# Shaping a minibinder against FabZ

The target is 3-hydroxyacyl-[acyl-carrier-protein] dehydratase FabZ from Buchnera aphidicola subsp. Acyrthosiphon pisum.

Target sequence: MNVINNTLNIKKIFKILPHRYPFLLIDRVLNFEKFKYLQAIKNCSINEPYFQGHFSNEPVFPGVLIIESMAQAASILIYKSTGELNINKLYYFVGVDDTRFKKIAIPGDQIFIKVTILKSNKNILIFKNIAVVNNDIICKSKIVFAKKYLF

Starting binder sequence: GKEELKKVVIKALDEQIKKYYGEDVDVEKKADIEIKEEKDEVKVHAELEYDDKYIEVLLQVSKSVSLEEVEKKLNEIIEEKFKNGIFYIIGEIN

In silico complex, binder last:
């Protein structure tokens, strides 16, 4: 028996993220805890445009788009935690660290993404992230934001 | 209390992983299990990472439910999810 707890559907995500087709990657938020973590889903479909060119006879979900999916999930958590819709008002995106691509994802795969706040202080915000297909970790990464001041 | 519920979660994960993968994983040693007691419910958050695999369980359990019923329902939930290729389990036991 499943319980929907802090789920966000695509209509809610549209209100949070500015990304749209074909760059909006997060399909659903499964759960989140303010200032701690967020769990999200990216579904891979053969109809997505990048599979035409990546690669024509062997479709593989691009690794850099796994990282982008993690960044979109992190942005949703920041909004749900702080109330600020425009992450770029609060943060500079400064880097991606400790990234390893362990397995590929292909059309038909559902990518489970978990982003967790690892460190947060007045200067920096760091997420520790994983991407999982079935129960196999396909990617681990850290995403780093530097906090900025308005004016 | 909390220690008995933690053992139930460990046992269920051990049993379901062995059933699904045929593997003996030391869930007690490898899982990170947090149990937070609230007024009317207990929240369980278990994370297990081993051999580049990841399994996560988030449960909200009513305090009115016996440990025996929790064990039964938890095994049913995990089994259903694993059969459908789902290893992030978010559920409620009432």
């Amino acid at each position: 028996m499943n319980v929907i707890n802090n789920t966000l559907n695509i209509k809610k995500i549209f209100k949070i993220l500015p990304h749209r087709y074909p760059f909006l990657l997060i399909d659903r938020v499964l759960n989140f805890e303010k200032f701690k973590y967020l769990q999200a889903i990216k579904n891979c479909s053969i109809n997505e445009p990048y599979f035409q060119g990546h690669f024509s006879n062997e479709p593989v979900f691009p690794g850099v788009l796994i990282i982008e999916s993690m960044a979109q999930a992190a942005s949703i958590l920041i909004y749900k935690s702080t109330g600020e819709l425009n992450i770029n008002k609060l943060y500079y995106f400064v880097g991606v660290d400790d990234t390893r691509f362990k397995k590929i994802a292909i059309p038909g795969d559902q990518i489970f993404i978990k982003v967790t706040i690892l460190k947060s202080n007045k200067n920096i915000l760091i997420f520790k992230n994983i991407a999982v297909v079935n129960n196999d970790i396909i990617c681990k990464s850290k995403i780093v934001f530097a906090k900025k001041y308005l004016f | 209390g909390k220690e008995e519920l933690k053992k139930v979660v460990i046992k269920a994960l051990d049993e379901q992983i062995k059933k699904y993968y045929g593997e003996d994983v030391d869930v007690e040693k490898k899982a990170d299990i947090e149990i937070k007691e609230e007024k009317d419910e207990v929240k369980v958050h278990a994370e297990l990472e081993y051999d580049d695999k990841y399994i996560e369980v988030l449960l909200q359990v009513s305090k009115s439910v016996s440990l025996e019923e929790v064990e039964k329902k938890l095994n049913e939930i995990i089994e259903e999810k694993f059969k459908n290729g789902i290893f992030y389990i978010i559920g409620e036991i009432n």

All structures and binding effects described here are computed, not measured, and may be mistaken.

## 1. Y21Q, Y54M and I77Y

In the starting binder, the first baseline, Y21 in helix 1 packs against and hydrogen-bonds to target N135. Y54 in strand 3 covers target F112, I130, V132 and I137, while I77 in helix 2 makes no lasting contact.

The mutant is predicted to bind more weakly and is set aside. Q21 keeps only the hydrogen bond, M54 loses target F112, and Y77 reaches target M1. Reduced aromatic packing may be responsible, but no mutation is isolated.

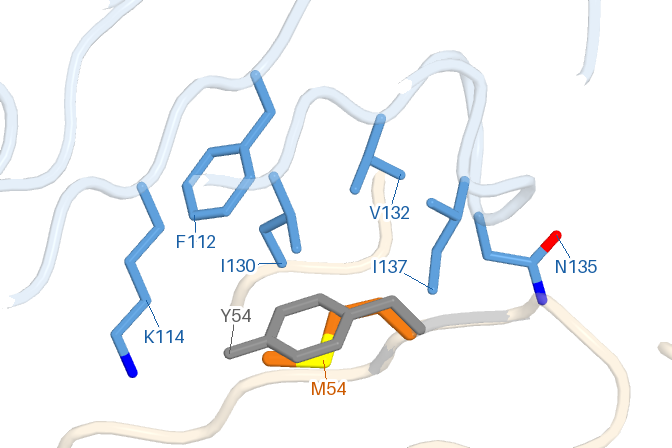
Y54M near target F112, I130, V132 and I137, with the old side chain gray, the new one orange and target residues blue. Each close-up shows one of several predicted models, with close polar atoms joined by dashes; only those that persist from model to model count as bonds in the text.

## 2. Y88F and I90N

Both positions lie in binder strand 4. Y88 touches target L30, I41 and F112 and hydrogen-bonds to Q110; I90 also rests on L30.

Predicted affinity is about the same, so the baseline stands. F88 meets target Q39, F112, I113, K114 and V132, and N90 hydrogen-bonds to target N31 and Q39. Losses, including binder Y54's contact with F112, may offset these gains.

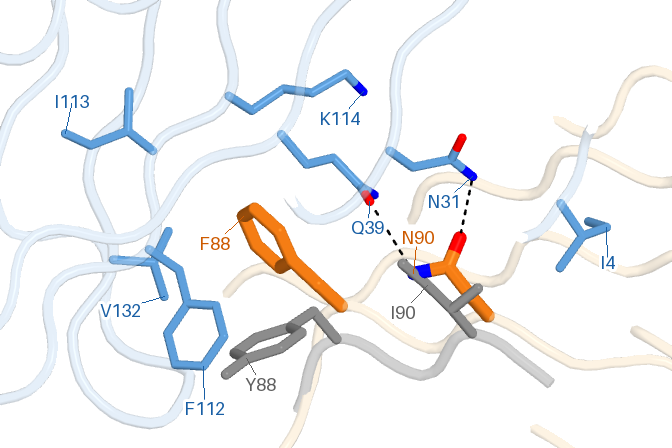
Y88F and I90N beside target N31, Q39, F112, K114 and V132.

## 3. Y54Q

Glutamine replaces the tyrosine that covers the target's hydrophobic patch of F112, I130, V132 and I137.

This mutation is expected to reduce affinity sharply and is discarded. No reliable bound arrangement emerges. A smaller, polar amide is probably a poor cover for this nonpolar surface.

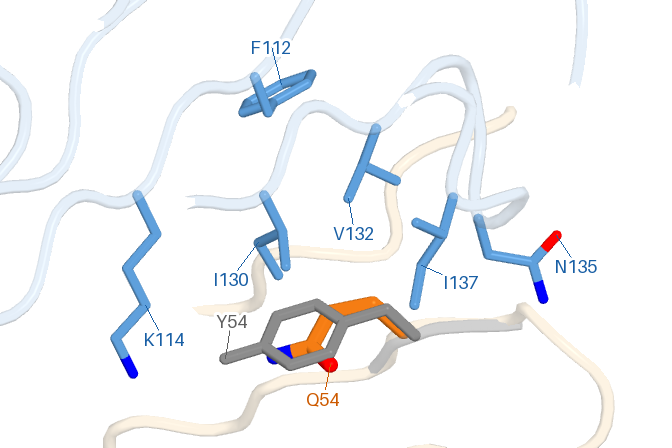
Y54Q against target F112, I130, V132 and I137.

## 4. Y54W

The same tyrosine, whose backbone also hydrogen-bonds to that of target N135, becomes tryptophan.

The mutant is predicted to bind about as tightly as the baseline, which stays. W54 preserves the backbone bond and packing on target I130, V132 and I137, though not F112. A large aromatic ring seems to suffice, even without that contact.

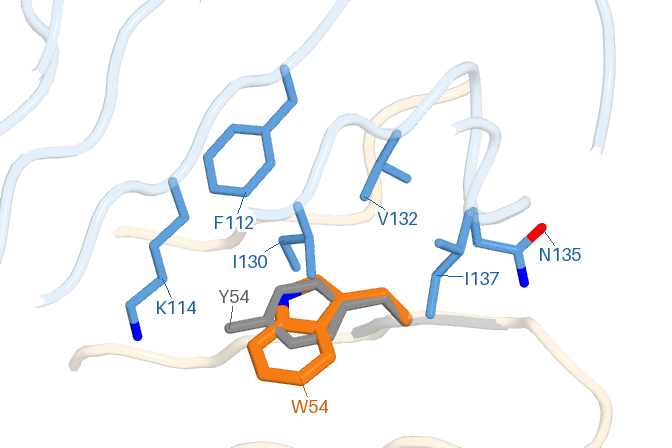
Y54W with target I130, V132, N135 and I137.

## 5. F87M

F87, in a binder loop, lies against target loop residues N134 and N135.

Methionine here is expected to reduce affinity and is not adopted. M87 retains only N135, and binder I90 loses target L30. A flat ring may span the two asparagines better than a flexible chain.

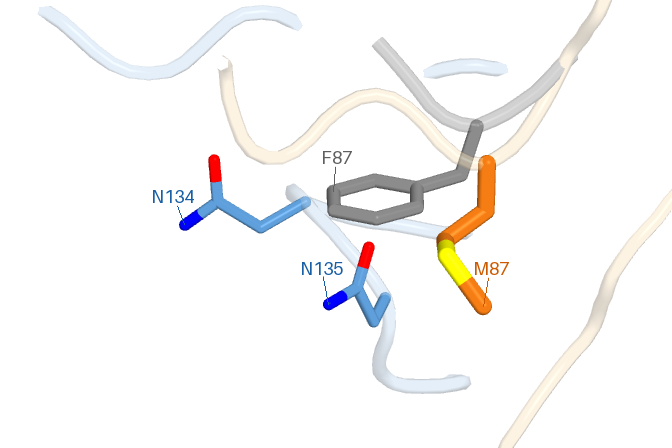
F87M next to target N134 and N135.

## 6. K36R, Y54W and L58I

Binder K36, in strand 1, sits near the target's own K36, a like charge. In strand 3, Y54 covers the hydrophobic patch and L58 grazes target N31, Y37 and Q39.

The mutant is predicted to bind more tightly and becomes the baseline. R36 remains near target K36 but gains a salt bridge to target E33, and I58 settles against target Y37. Since Y54W alone changes little, these new contacts plausibly supply the gain, though their shares cannot be separated.

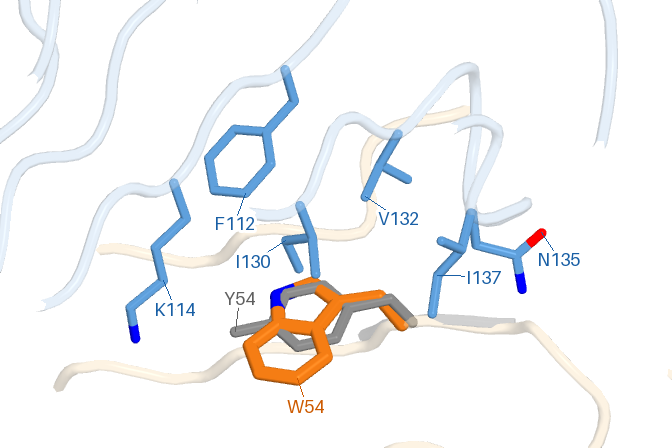
Y54W amid target F112, I130, V132 and I137.

## 7. I90N

In this baseline, I90 of strand 4 leans on target N31.

Asparagine is expected to enhance affinity and is carried forward. N90 hydrogen-bonds to target N31 and Q39 and packs against I4 and N31. An amide likely suits these polar neighbours because it offers hydrogen bonds that isoleucine's side chain cannot.

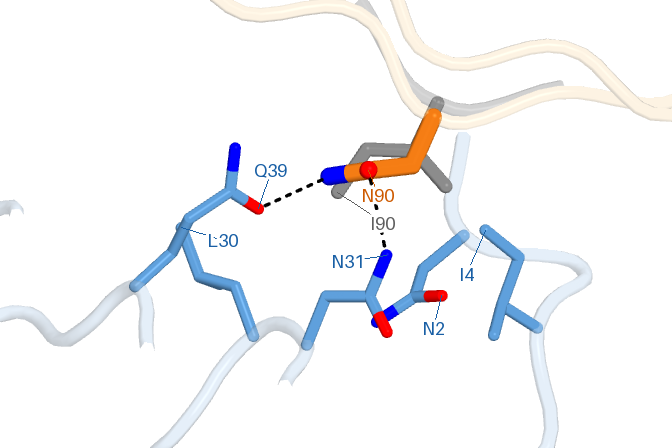
I90N with target I4, N31 and Q39.

## 8. E56K

E56, in binder strand 3, hydrogen-bonds to target Q39 and lies along target K114, forming a salt bridge.

The charge reversal is predicted to bind far more weakly and is rejected. No convincing complex is modelled. Lysine presumably turns attraction to K114 into repulsion.

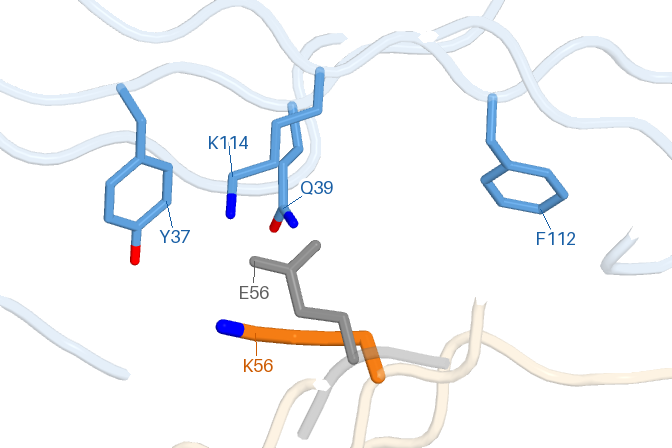
E56K near target Y37, Q39, F112 and K114.

## 9. E34A, E56I and F87A

E34 in strand 1 only brushes target K36. E56 engages target Q39 and K114, and F87 covers target N134 and N135.

Together the mutations are expected to reduce affinity greatly, and none is kept. The binder's placement becomes uncertain. Removing the salt bridge and the loop's ring could both contribute, consistent with E56K and F87M.

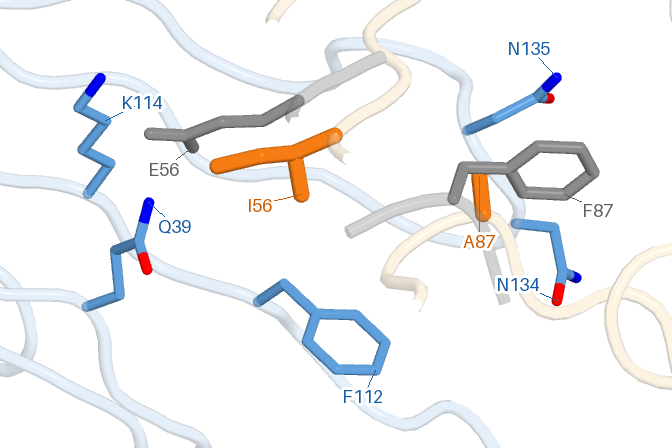
E56I and F87A with target Q39, K114, N134 and N135.

## 10. Y21L and Y88F

Y21 in helix 1 hydrogen-bonds to target N135. Y88 in strand 4 touches target L30 and F112 and hydrogen-bonds to Q110.

This pair is predicted to bind more tightly, and both mutations join the baseline. L21 hardly reaches N135, while F88 lies against target Q39, F112, K114 and V132. Losing the hydroxyl may let the ring seat more snugly, although Y21L could also contribute. Y88F with I90N is neutral in mutant 2, so context may matter.

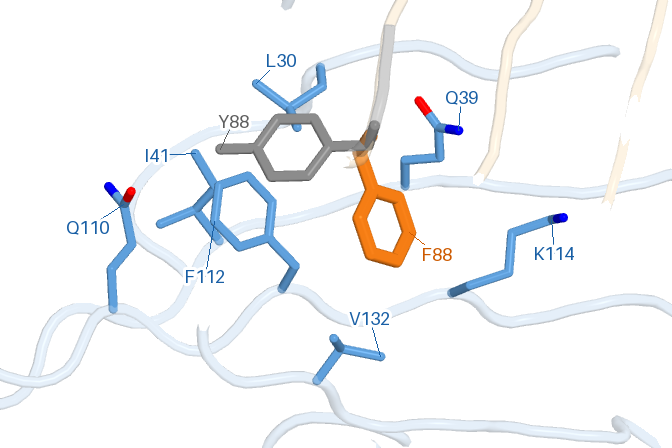
Y88F among target L30, Q39, Q110, F112, K114 and V132.

## 11. Y50M and D52S

Y50 in strand 2 skims target N135. D52, in the following loop, packs and forms a salt bridge with target K102, and its backbone hydrogen-bonds to that of target I137.

The mutant is predicted to bind much more weakly and is dropped. M50 has no persistent contact; S52 keeps the backbone bond but offers K102 only a hydrogen bond. The lost charge pair is a likely cause, though Y50 might also support the binder's fold.

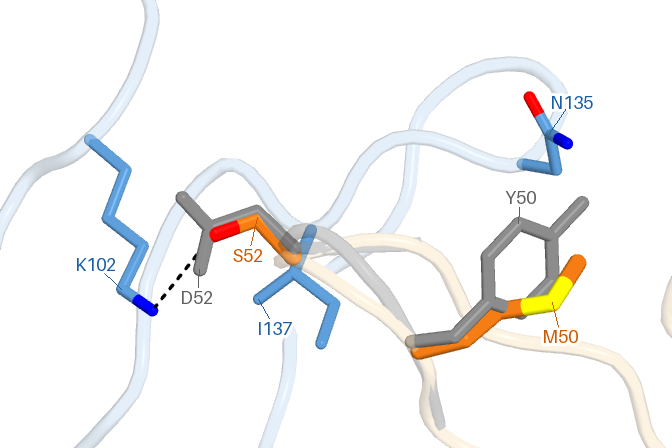
D52S and Y50M beside target K102, N135 and I137.

## 12. W54I, E56Q and F88L

W54 covers target I130, V132 and I137; E56 pairs with target K114 and Q39; F88 touches target Q39, F112, K114 and V132.

These mutations are expected to reduce affinity steeply, leaving the baseline in place. I54 keeps the same partners, Q56 hydrogen-bonds to K114 but loses the salt bridge and Q39, and L88 contacts F112, I130 and V132. Smaller nonpolar surfaces and the missing charge may each contribute, even though many contacts persist.

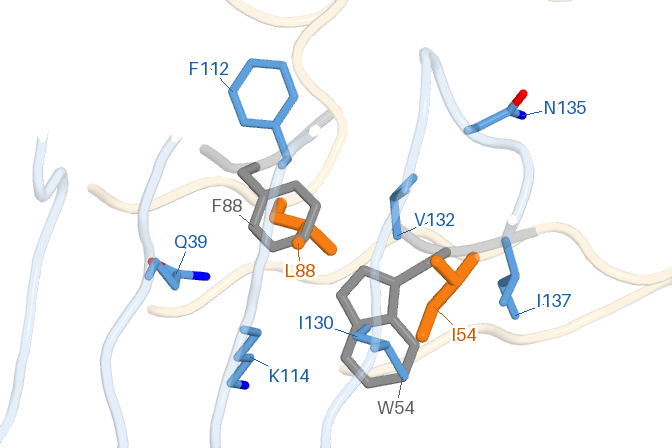
W54I and F88L facing target F112, I130, V132 and I137.

## 13. K43F, K53Q and I58P

K43 in strand 2 forms a salt bridge with target E33 and hydrogen-bonds to target Y37. In strand 3, K53 touches target N135 and pairs with D136, while I58 rests on Y37.

The mutant is predicted to bind far more weakly and is abandoned. It yields no dependable model of the complex. Both lysines' charges are gone, and proline, lacking a backbone NH, may disrupt the strand.

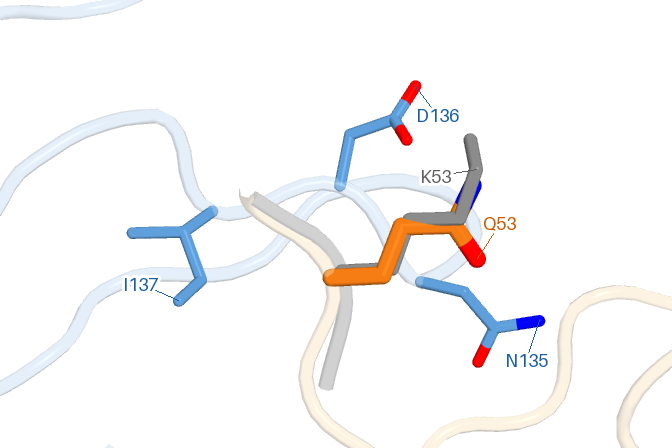
K53Q near target N135, D136 and I137.

## 14. H45E and F88L

H45 in strand 2 lies against target Y37, and F88 against target Q39, F112, K114 and V132.

The pair is expected to reduce affinity substantially and is not retained. E45 keeps Y37 and gains a salt bridge to target K36, but approaches the like-charged target E33. L88 holds only F112, and binder N90 loses its packing on target N31. Repulsion, poorer packing or both may outweigh the new bridge.

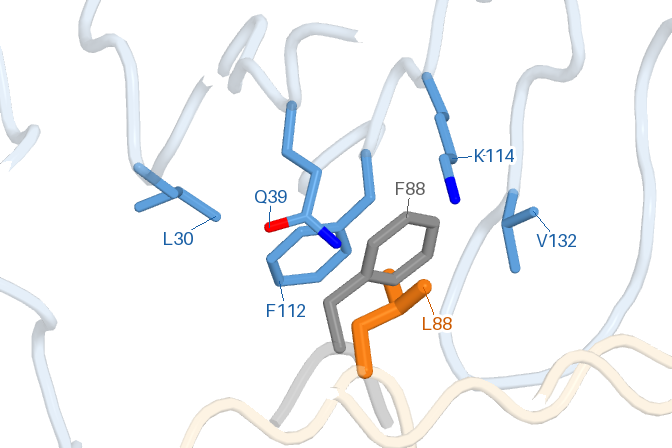
F88L with target Q39, F112, K114 and V132.

## 15. K43A, K53V and I58V

Smaller side chains replace K43, which engages target E33 and Y37; K53, which meets target N135 and D136; and I58, which touches Y37.

This mutant is predicted to bind much more weakly, so the baseline holds. Its docking is unresolved. Because this happens without proline, the lysine salt bridges removed here and in mutant 13 are plausible causes, although I58V cannot be excluded.

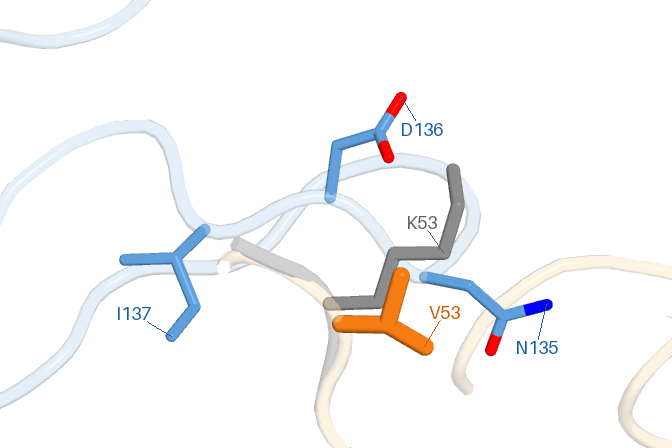
K53V beside target N135, D136 and I137.

## 16. N94Q

N94, at the binder's C terminus, has no stable contact with the target.

Glutamine is expected to leave affinity essentially unchanged and is not adopted. Q94 likewise finds no steady partner, suggesting that this position lies outside the interface.

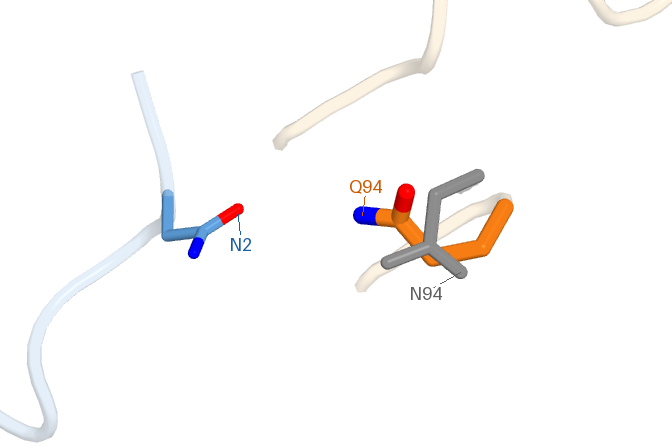
N94Q with target N2.

## What the target wants from a binder

The best design overall is mutant 10, carrying Y21L, K36R, Y54W, L58I, Y88F and I90N. It is predicted to bind far more tightly than the starting binder, with a confidently modelled interface.

Final binder sequence: GKEELKKVVIKALDEQIKKYLGEDVDVEKKADIEIREEKDEVKVHAELEYDDKWIEVILQVSKSVSLEEVEKKLNEIIEEKFKNGIFFINGEIN

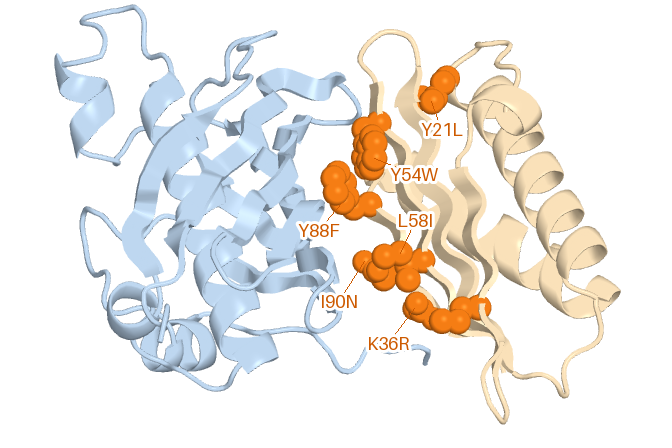
The final complex, with the target pale blue, the binder pale orange and side chains that differ from the start as orange spheres.

The predictions favor an aromatic centre: tryptophan or tyrosine at binder position 54 over target I130, V132 and I137, phenylalanine at 88 against target F112 and V132, and phenylalanine at 87 on target N134 and N135. Backbone hydrogen bonds from positions 52 and 54 to target I137 and N135 align the chains. Nearby, asparagine at 90 matches target N31 and Q39, and isoleucine at 58 meets target Y37.

Around this centre they favor complementary charges, most clearly glutamate at 56 for target K114. Combined mutations also support aspartate at 52 for target K102, lysine at 53 for target D136, and basic residues at 36 and 43 for target E33.

They disfavor glutamine at 54, lysine at 56 and methionine at 87. With less certainty about individual causes, they also argue against aliphatic replacements at 54 and 88, removing those salt bridges, an acid at 45 near target E33, and proline within strand 3.